# Refining an antibody Fv against a PepSY domain-containing protein

The starting design was an antibody Fv modelled with both chains resting against a PepSY domain-containing protein from Nitrososphaerota. Nothing was assayed: all structures and effects on binding were computed predictions.

Target: MTPVRNQKDVEKAASRAIEALYGPEIKDLRIRVLLPFPNEHKQEGWDANVTFLLKGKQYTVDLLINQDDGQITNARLIDTMTPL

Starting design: VH: EVQLLESGGGLVQPGGSLRLSCAASGFTFSDYYMSWVRQAPGKGLEWVSSISDITGSTYYADSVKGRFTISRDNSKNTLYLQMNSLRAEDTAVYYCARDGPTGGDPGDGFDVWGQGTTVTVSS VL: QAVLTQPASLSASPGASASLTCTLRSGINVGNYDIYWYQQKPGSPPQYLLRYYSDSDKQQGSGVPSRFSGSKDASANAGILLISGLQSEDEADYYCMIEHILSTVFGGGTKLTVL

Predicted starting complex, target first:
């Protein structure tokens, strides 16, 4: 159980999750947008929009991350694109 | 012993550029987020920028976004801040700071600071 | 509205206690944040004092005396730095800090005078 309280913790949790979902060949993972979930007032976790490269394509994935244990409660592929 | 040593400060005209360096020693540099924090004369602390040890992601205060670039060279244990389009309001002491390690529990925050390097932006 | 608000100054007598507050703006909850505290003396860089999240999740900075402690006041939405047994060397500026939405935010600082 590993709390997720800031962007550093989100990077660790997201990196583990994306590597678990897409394999170890992912590169250049970045947090594009980070928001308290469900909102700043009643925060229970994080809504993180992340991007990464895999086999020549850029993936965009939304993750919901529980702040108390770092578990990914939802993962949604938003987009894939070929970088220019 | 853990040390951070800033250099590269000086006097520059508005619109000019400077590159700050921070030499790190006494710890595994590549395991840490690194940050720049500045303090204008007689004022409080203002975070400027951070760079991730995990992803290489960079983060900037709105006041410097688009003008400043943080980078690191882990082979040289060195953190950099490239400052372009400098303004009078960028006049400050610039501190290099070690942010807690990414591989453990919530860390010590900015637990090690350098002595700072002074940037003066003046006509 | 500033994210963190600290009183500009505070005075207390040697041997007494000082309670320094760091108030988070409305819309965010102190219970969700690690509150970091730093001490800065004139002409010197800041020094890390401690982090407080809860009584079971806190950390004292290396070499920082136990008379420095952290807490939270949930009703005031604030982090608290308590300095007991004040000594003249505690006269300094004190900053709080949180990591908030891809940013690091400092309070404006409190100048503590020990009379």
């Amino acid at each position: 159980m590993t709390p997720v309280r800031n962007q550093k913790d989100v990077e660790k949790a997201a990196s583990r999750a994306i590597e678990a979902l897409y394999g170890p060949e992912i590169k250049d993972l970045r947090i594009r947008v980070l928001l308290p979930f469900p909102n700043e007032h009643k925060q229970e976790g994080w809504d993180a929009n992340v991007t990464f490269l895999l086999k020549g394509k850029q993936y965009t994935v939304d993750l919901l991350i529980n702040q108390d244990d770092g578990q990914i409660t939802n993962a949604r592929l938003i987009d894939t694109m070929t970088p220019l | 012993e853990v040390q951070l040593l800033e250099s590269g400060g000086g006097l520059v005209q508005p619109g000019g550029s400077l590159r700050l360096s921070c030499a790190a020693s006494g710890f595994t540099f590549s395991d840490y987020y690194m940050s720049w924090v500045r303090q204008a004369p007689g004022k409080g602390l203002e975070w400027v920028s951070s760079i991730s040890d995990i992803t290489g992601s960079t983060y900037y205060a709105d006041s410097v976004k688009g003008r400043f670039t943080i980078s690191r060279d882990n082979s040289k244990n060195t953190l950099y801040l490239q400052m372009n389009s400098l303004r009078a309001e960028d006049t400050a002491v610039y501190y290099c700071a070690r942010d807690g390690p990414t591989g453990g529990d919530p860390g010590d925050g900015f637990d090690v600071w350098g002595q700072g390097t002074t940037v003066t932006v003046s006509s | 509205q500033a994210v963190l608000t600290q009183p500009a100054s505070l005075s207390a007598s040697p041997g007494a206690s000082a309670s320094l507050t760091c108030t988070l703006r409305s819309g965010i909850n102190v219970g969700n944040y690690d509150i970091y505290w730093y001490q800065q003396k004139p002409g010197s860089p800041p020094q890390y004092l401690l982090r407080y999240y809860s009584d079971s999740d806190k950390q004292q900075g290396s070499g920082v005396p136990s008379r420095f402690s952290g807490s939270k006041d949930a009703s005031a939405n604030a982090g608290i730095l308590l300095i007991s047994g004040l000594q003249s060397e505690d006269e300094a500026d004190y900053y709080c800090m949180i990591e908030h939405i891809l940013s690091t935010v400092f309070g404006g600082g409190t100048k503590l005078t020990v009379l």

Numbering runs sequentially along each chain, not by an antibody scheme. Binder residues are marked VH or VL.

The hydroxyls of VH Y33, S52, T55 and Y59 converged on E11 in a target helix. Target K8 formed salt bridges with VH D99 and VL E99, while target R5 lay against VL Y53 and paired with VL D34 and D57. VL R25 and I28 met target E40, and VL I101 and L102 covered target P36 and L34.

Each step began from the incumbent, the best design so far.

## Step 1: VL N32→T

VL N32, in CDR-L1, grazed target Q43 and Q67. With threonine there, predicted binding showed a loss, and the starting design stayed. No reliable pose emerged to explain why.

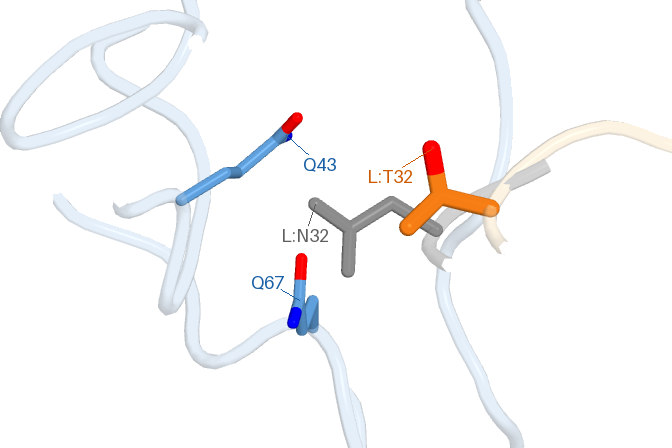
VL N32→T near target Q43 and Q67, with the old side chain gray, the new one orange and target residues blue. Dashes in these pictures mark polar contacts in a single prediction; the text follows the consensus of the predictions, so the two can differ.

## Step 2: VH G100→Y

Tyrosine replaced a CDR-H3 glycine that just reached target K8. Predicted binding improved, making this the incumbent. The ring had no steady partner in this model, but VH T55 gained a backbone hydrogen bond to target R30. Losing a flexible glycine may have steadied the loop.

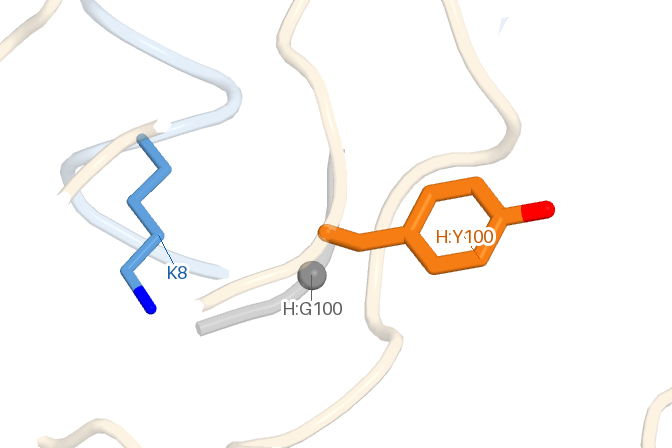
VH G100→Y beside target K8.

## Step 3: VH S57→A

VH S57, in CDR-H2, hydrogen-bonded to target E11 and the L29 backbone. With alanine, predicted affinity rose, and the replacement was kept. The methyl group rested against target R30. Since E11 had other donors, a small nonpolar contact was perhaps worth more than another hydroxyl.

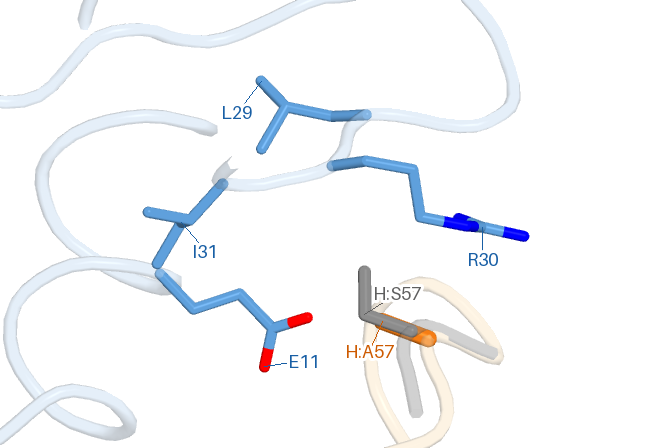
VH S57→A among target E11, L29, R30 and I31.

## Step 4: VH Y33→F + VH S52→Y

Both old residues hydrogen-bonded to target E11, and VH Y33, in CDR-H1, also leaned on target K8. The computed result was a large loss of binding, so neither replacement was kept. VH F33 still touched K8 and VH Y52 pressed against E11, but both hydrogen bonds vanished, as did the VH A57 contact with target R30. Covering a carboxylate while removing its donors was probably costly.

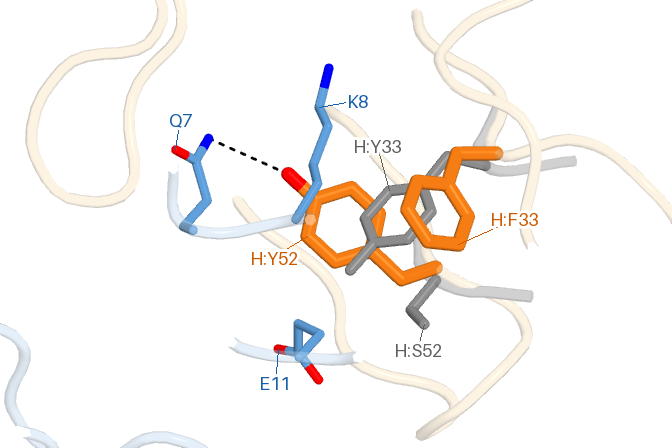
VH Y33→F + VH S52→Y with target Q7, K8 and E11.

## Step 5: VH Y100→G

Glycine returned in place of VH Y100, which by now lay against target K8 and hydrogen-bonded to D9. Predicted binding weakened, and tyrosine stayed. Glycine only brushed K8, suggesting that the tyrosine's contacts contributed.

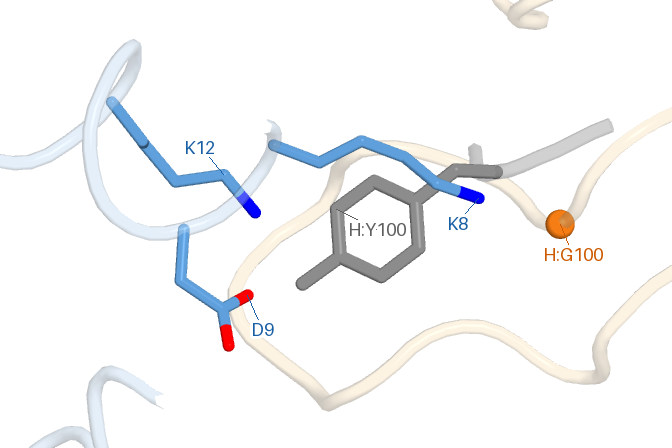
VH Y100→G near target K8, D9 and K12.

## Step 6: VH T102→V

VH T102, in CDR-H3, had no lasting target contact in the incumbent. With valine, modelled affinity fell, so threonine remained. Valine skimmed target K12, which did not explain the loss.

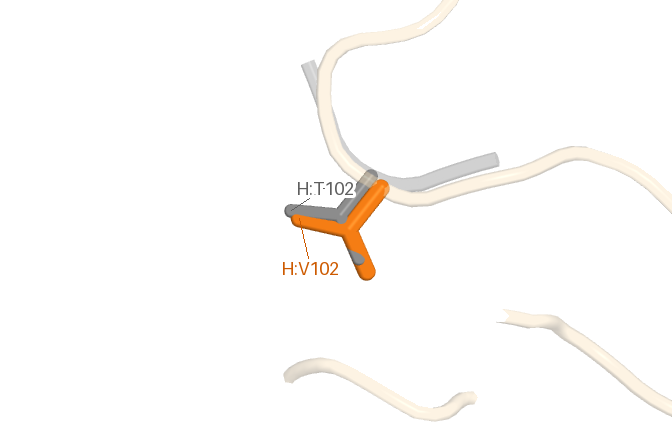
VH T102→V, with no target residue near enough to draw.

## Step 7: VH I54→Y + VH Y100→D

VH I54, in CDR-H2, touched target K12, while VH Y100 engaged target K8 and D9. Predicted binding came out about even with the incumbent, which stayed. VH Y54 spread across target E11, K12 and S15, and VH D100 formed a salt bridge with K8 but lacked the D9 bond. Gains and losses may have cancelled.

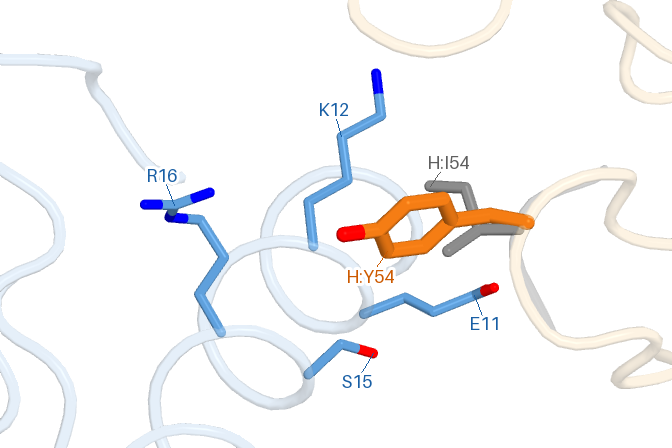
VH I54→Y with target E11, K12, S15 and R16.

## Step 8: VH A57→T + VL Y53→W

These replacements enlarged VH A57, against target R30, and VL Y53, against target R5. Predicted binding suffered, and both were dropped. Tryptophan still covered R5, while threonine exchanged the R30 contact for a hydrogen bond to the target L29 backbone. VH T55 lost its packing against target E11, and VL R25 its salt bridge to target E40. Either larger residue could have disturbed the fit.

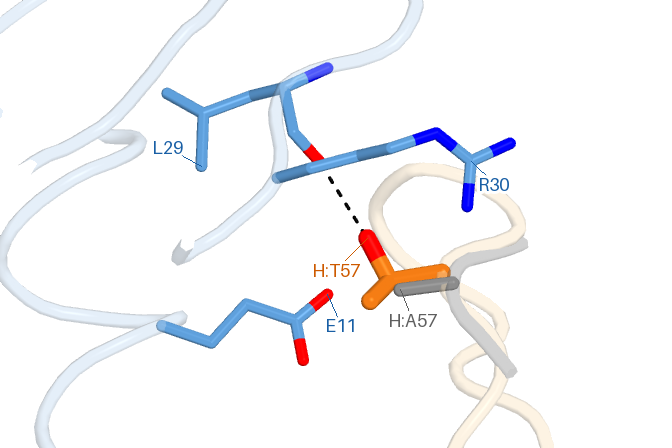
VH A57→T near target E11, L29 and R30.

## Step 9: VL Y53→S

VL Y53, in CDR-L2, lay against target R5. With serine, predicted affinity fell sharply, and tyrosine was retained. Serine scarcely reached R5, and the VL R25 salt bridge to target E40 disappeared, although VL D34 and N32 gained contacts. The arginine probably needed a broad aromatic surface.

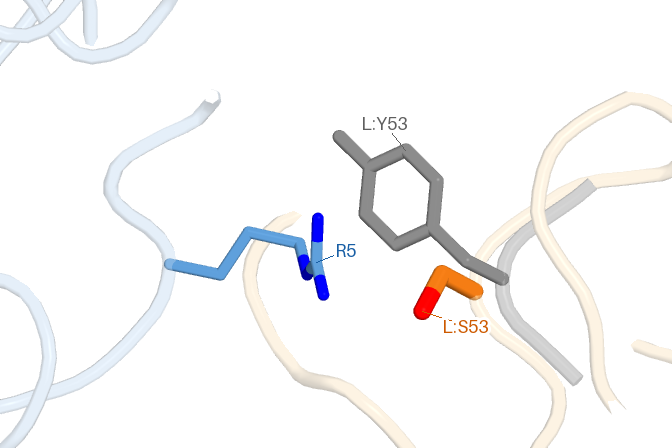
VL Y53→S beside target R5.

## Step 10: VH G56→W + VL I28→N

VH G56, in CDR-H2, grazed target R30, and VL I28, in CDR-L1, rested on target E40. The prediction was a large loss of binding, and the pair was discarded. Tryptophan added no real contact, asparagine hardly reached E40, and VH I54, T55 and A57 lost interactions with target K12 or R30. Bulk may have displaced CDR-H2, though neither replacement was tried alone.

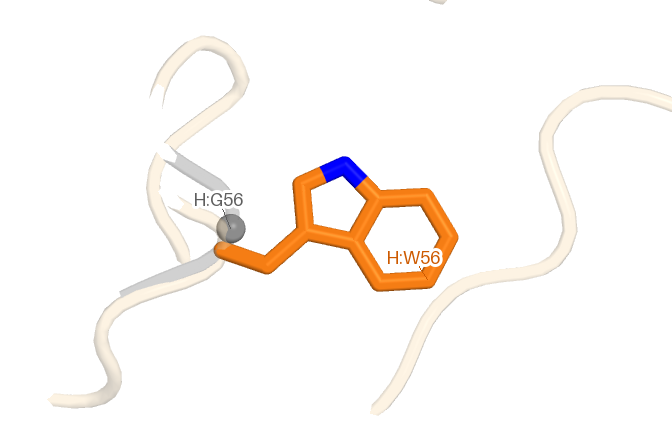
VH G56→W, with no target residue within drawing range.

## Step 11: VH G103→D

Aspartate replaced a CDR-H3 glycine with no steady target partner. No net effect on binding was predicted, so glycine stayed. The carboxylate only skirted target K12, apparently too loosely to matter.

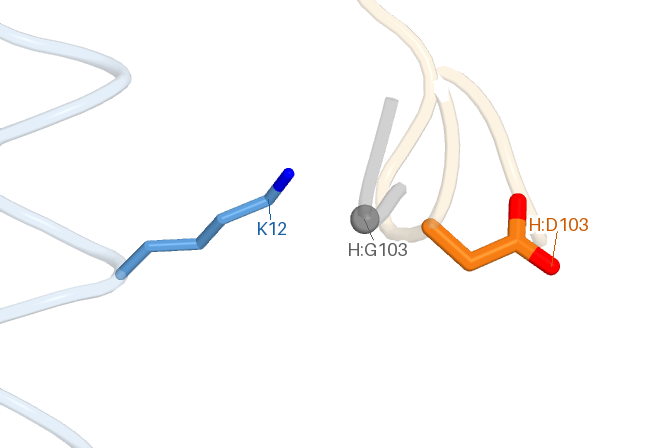
VH G103→D near target K12.

## Step 12: VH P106→S + VL I28→L

VH P106, in CDR-H3, had no stable contact, whereas VL I28 touched target E40. Predicted affinity stayed about level, and the incumbent stood. Serine found no partner and leucine preserved the E40 contact, consistent with little changing.

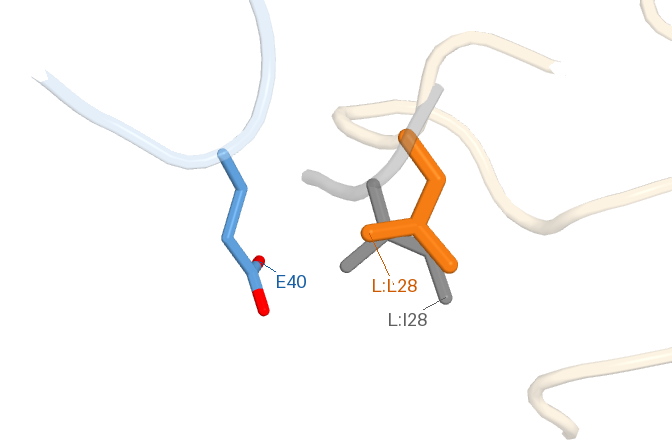
VL I28→L beside target E40.

## Step 13: VL H100→R

VL H100, in CDR-L3, lightly touched target E40. With arginine, computed binding showed a large loss, so histidine remained. Arginine formed a salt bridge with E40, but VL R25 lost its own, and VH A57 left target R30. The new charge probably displaced an existing partner.

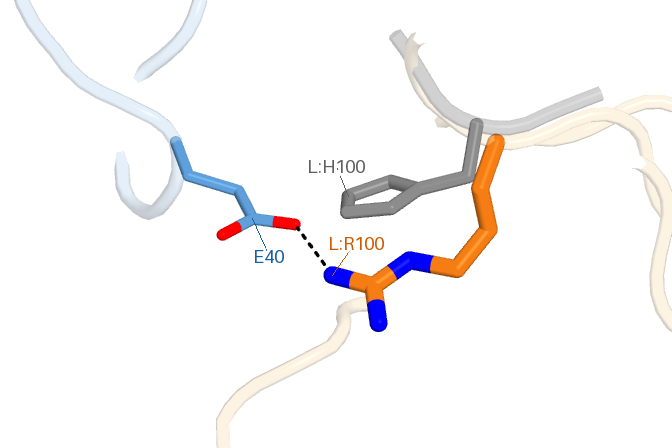
VL H100→R with target E40.

## Step 14: VL D57→S

Serine replaced the CDR-L2 aspartate paired with target R5. Predicted binding was essentially unchanged, and aspartate stayed. Serine hydrogen-bonded to R5, which may have sufficed with VL D34 still supplying a negative charge.

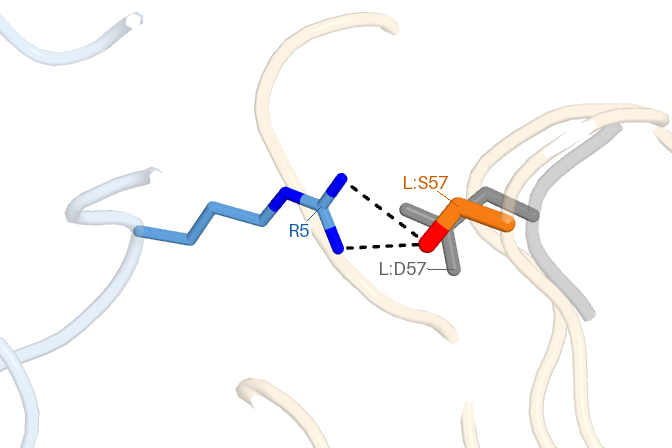
VL D57→S near target R5.

## Step 15: VH I54→L + VL E99→D

VH I54 touched target K12, and VL E99, in CDR-L3, touched target N6 and paired with K8. Predicted affinity rose, and both replacements entered the incumbent. Leucine reached target E11 as well as K12, and VH Y33 also settled against E11. Aspartate kept the salt bridge and added a hydrogen bond to N6. The fit probably improved, though neither replacement could be credited alone.

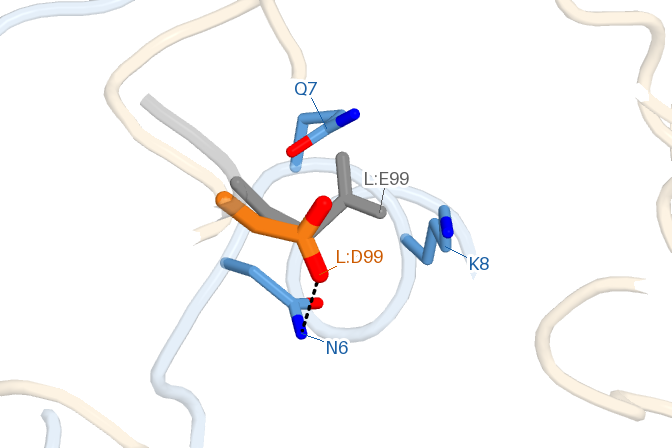
VL E99→D with target N6, Q7 and K8.

## Step 16: VH A57→S

VH A57 sat against target R30. Restoring serine gave a predicted loss of binding, so alanine stayed. Serine regained its hydrogen bond to target E11 but gave up R30, supporting the inference from step 3.

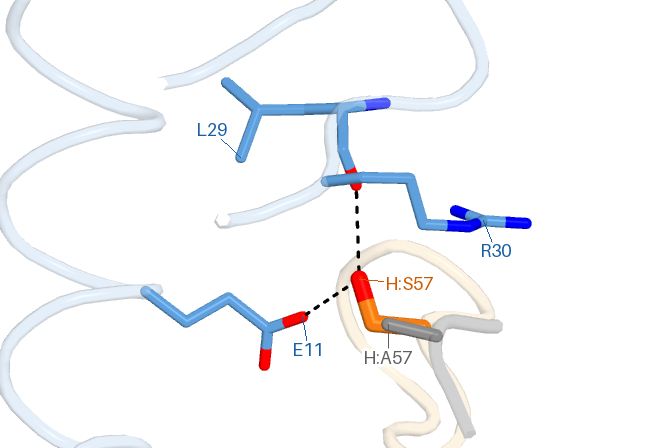
VH A57→S among target E11, L29 and R30.

## Step 17: VH L54→D + VL D99→Y

This pair changed VH L54, against target E11 and K12, and VL D99, bonded to target N6 and K8. Predicted binding was severely impaired, and the incumbent stood. VH D54 held no steady contact, possibly repelled by E11. VL Y99 touched N6 but lost both the hydrogen bond and the K8 salt bridge. Either replacement could have dominated.

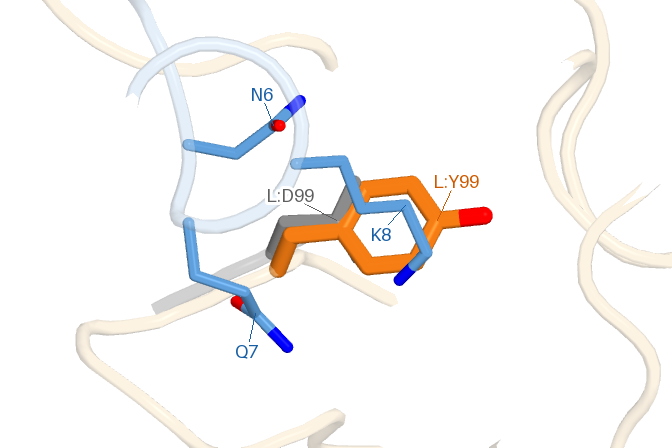
VL D99→Y near target N6, Q7 and K8.

## Step 18: VH P106→R + VL S103→P

VH P106 still lacked a steady partner, and VL S103, in CDR-L3, brushed target Q7. Predicted affinity rose, and both replacements were kept. Arginine lay along target T2, P3, R5 and D9, forming a salt bridge with D9 despite the nearby positive charge of R5. VL P103 made no lasting contact.

VH S50 gained a hydrogen bond to target K8, and VH Y100 moved its bond from target D9 to N6. VL D99 lost its N6 hydrogen bond, and VL L102 left target L34. The arginine's reach plausibly helped, but proline may also have shaped CDR-L3.

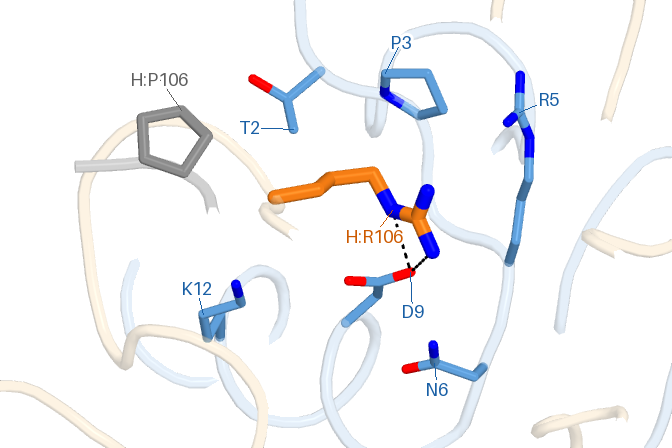
VH P106→R, with the old binder laid onto the new pose, near target T2, P3, R5 and D9.

## What the predictions favored

Step 18 gave the best design, predicted to bind far better than the start. It carried VH I54→L + S57→A + G100→Y + P106→R and VL E99→D + S103→P, and its interface was modelled with confidence.

Final design: VH: EVQLLESGGGLVQPGGSLRLSCAASGFTFSDYYMSWVRQAPGKGLEWVSSISDLTGATYYADSVKGRFTISRDNSKNTLYLQMNSLRAEDTAVYYCARDYPTGGDRGDGFDVWGQGTTVTVSS VL: QAVLTQPASLSASPGASASLTCTLRSGINVGNYDIYWYQQKPGSPPQYLLRYYSDSDKQQGSGVPSRFSGSKDASANAGILLISGLQSEDEADYYCMIDHILPTVFGGGTKLTVL

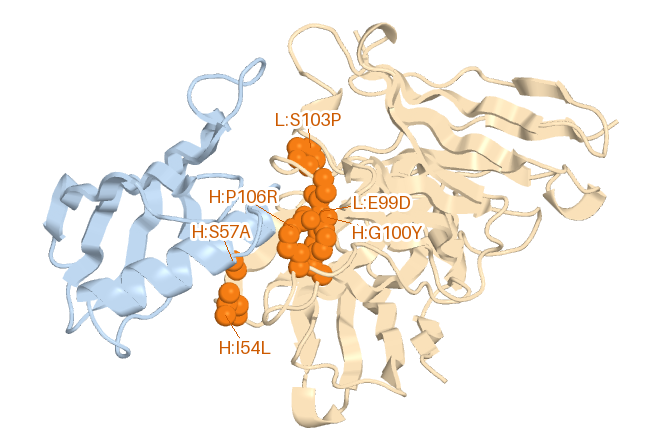
The final complex, with the target pale blue, the binder pale orange and side chains that differ from the start as orange spheres.

The predictions favored surrounding the target's charged residues with both polar partners and packing. For target E11, that meant hydroxyls at VH 33, 52, 55 and 59, with leucine at VH 54 against K12 and alanine at VH 57 against R30. Target K8 suited acids at VH 99 and VL 99, with tyrosine over glycine at VH 100. Target R5 favored tyrosine at VL 53, while the charge at VL 57 was dispensable. Target E40 suited VL R25 and an aliphatic residue at VL 28. Arginine at VH 106, tried only alongside VL P103, extended the interface to the target's N-terminus.

The predictions argued against shrinking VL Y53, placing a hydroxyl at VH 57 or adding a competing arginine at VL 100. Paired replacements also cautioned against stripping donors from target E11, crowding VH 56, and giving up the nonpolar VH 54 together with the acidic VL 99. A new hydrogen bond or salt bridge was a poor guide to predicted affinity when existing contacts were lost with it.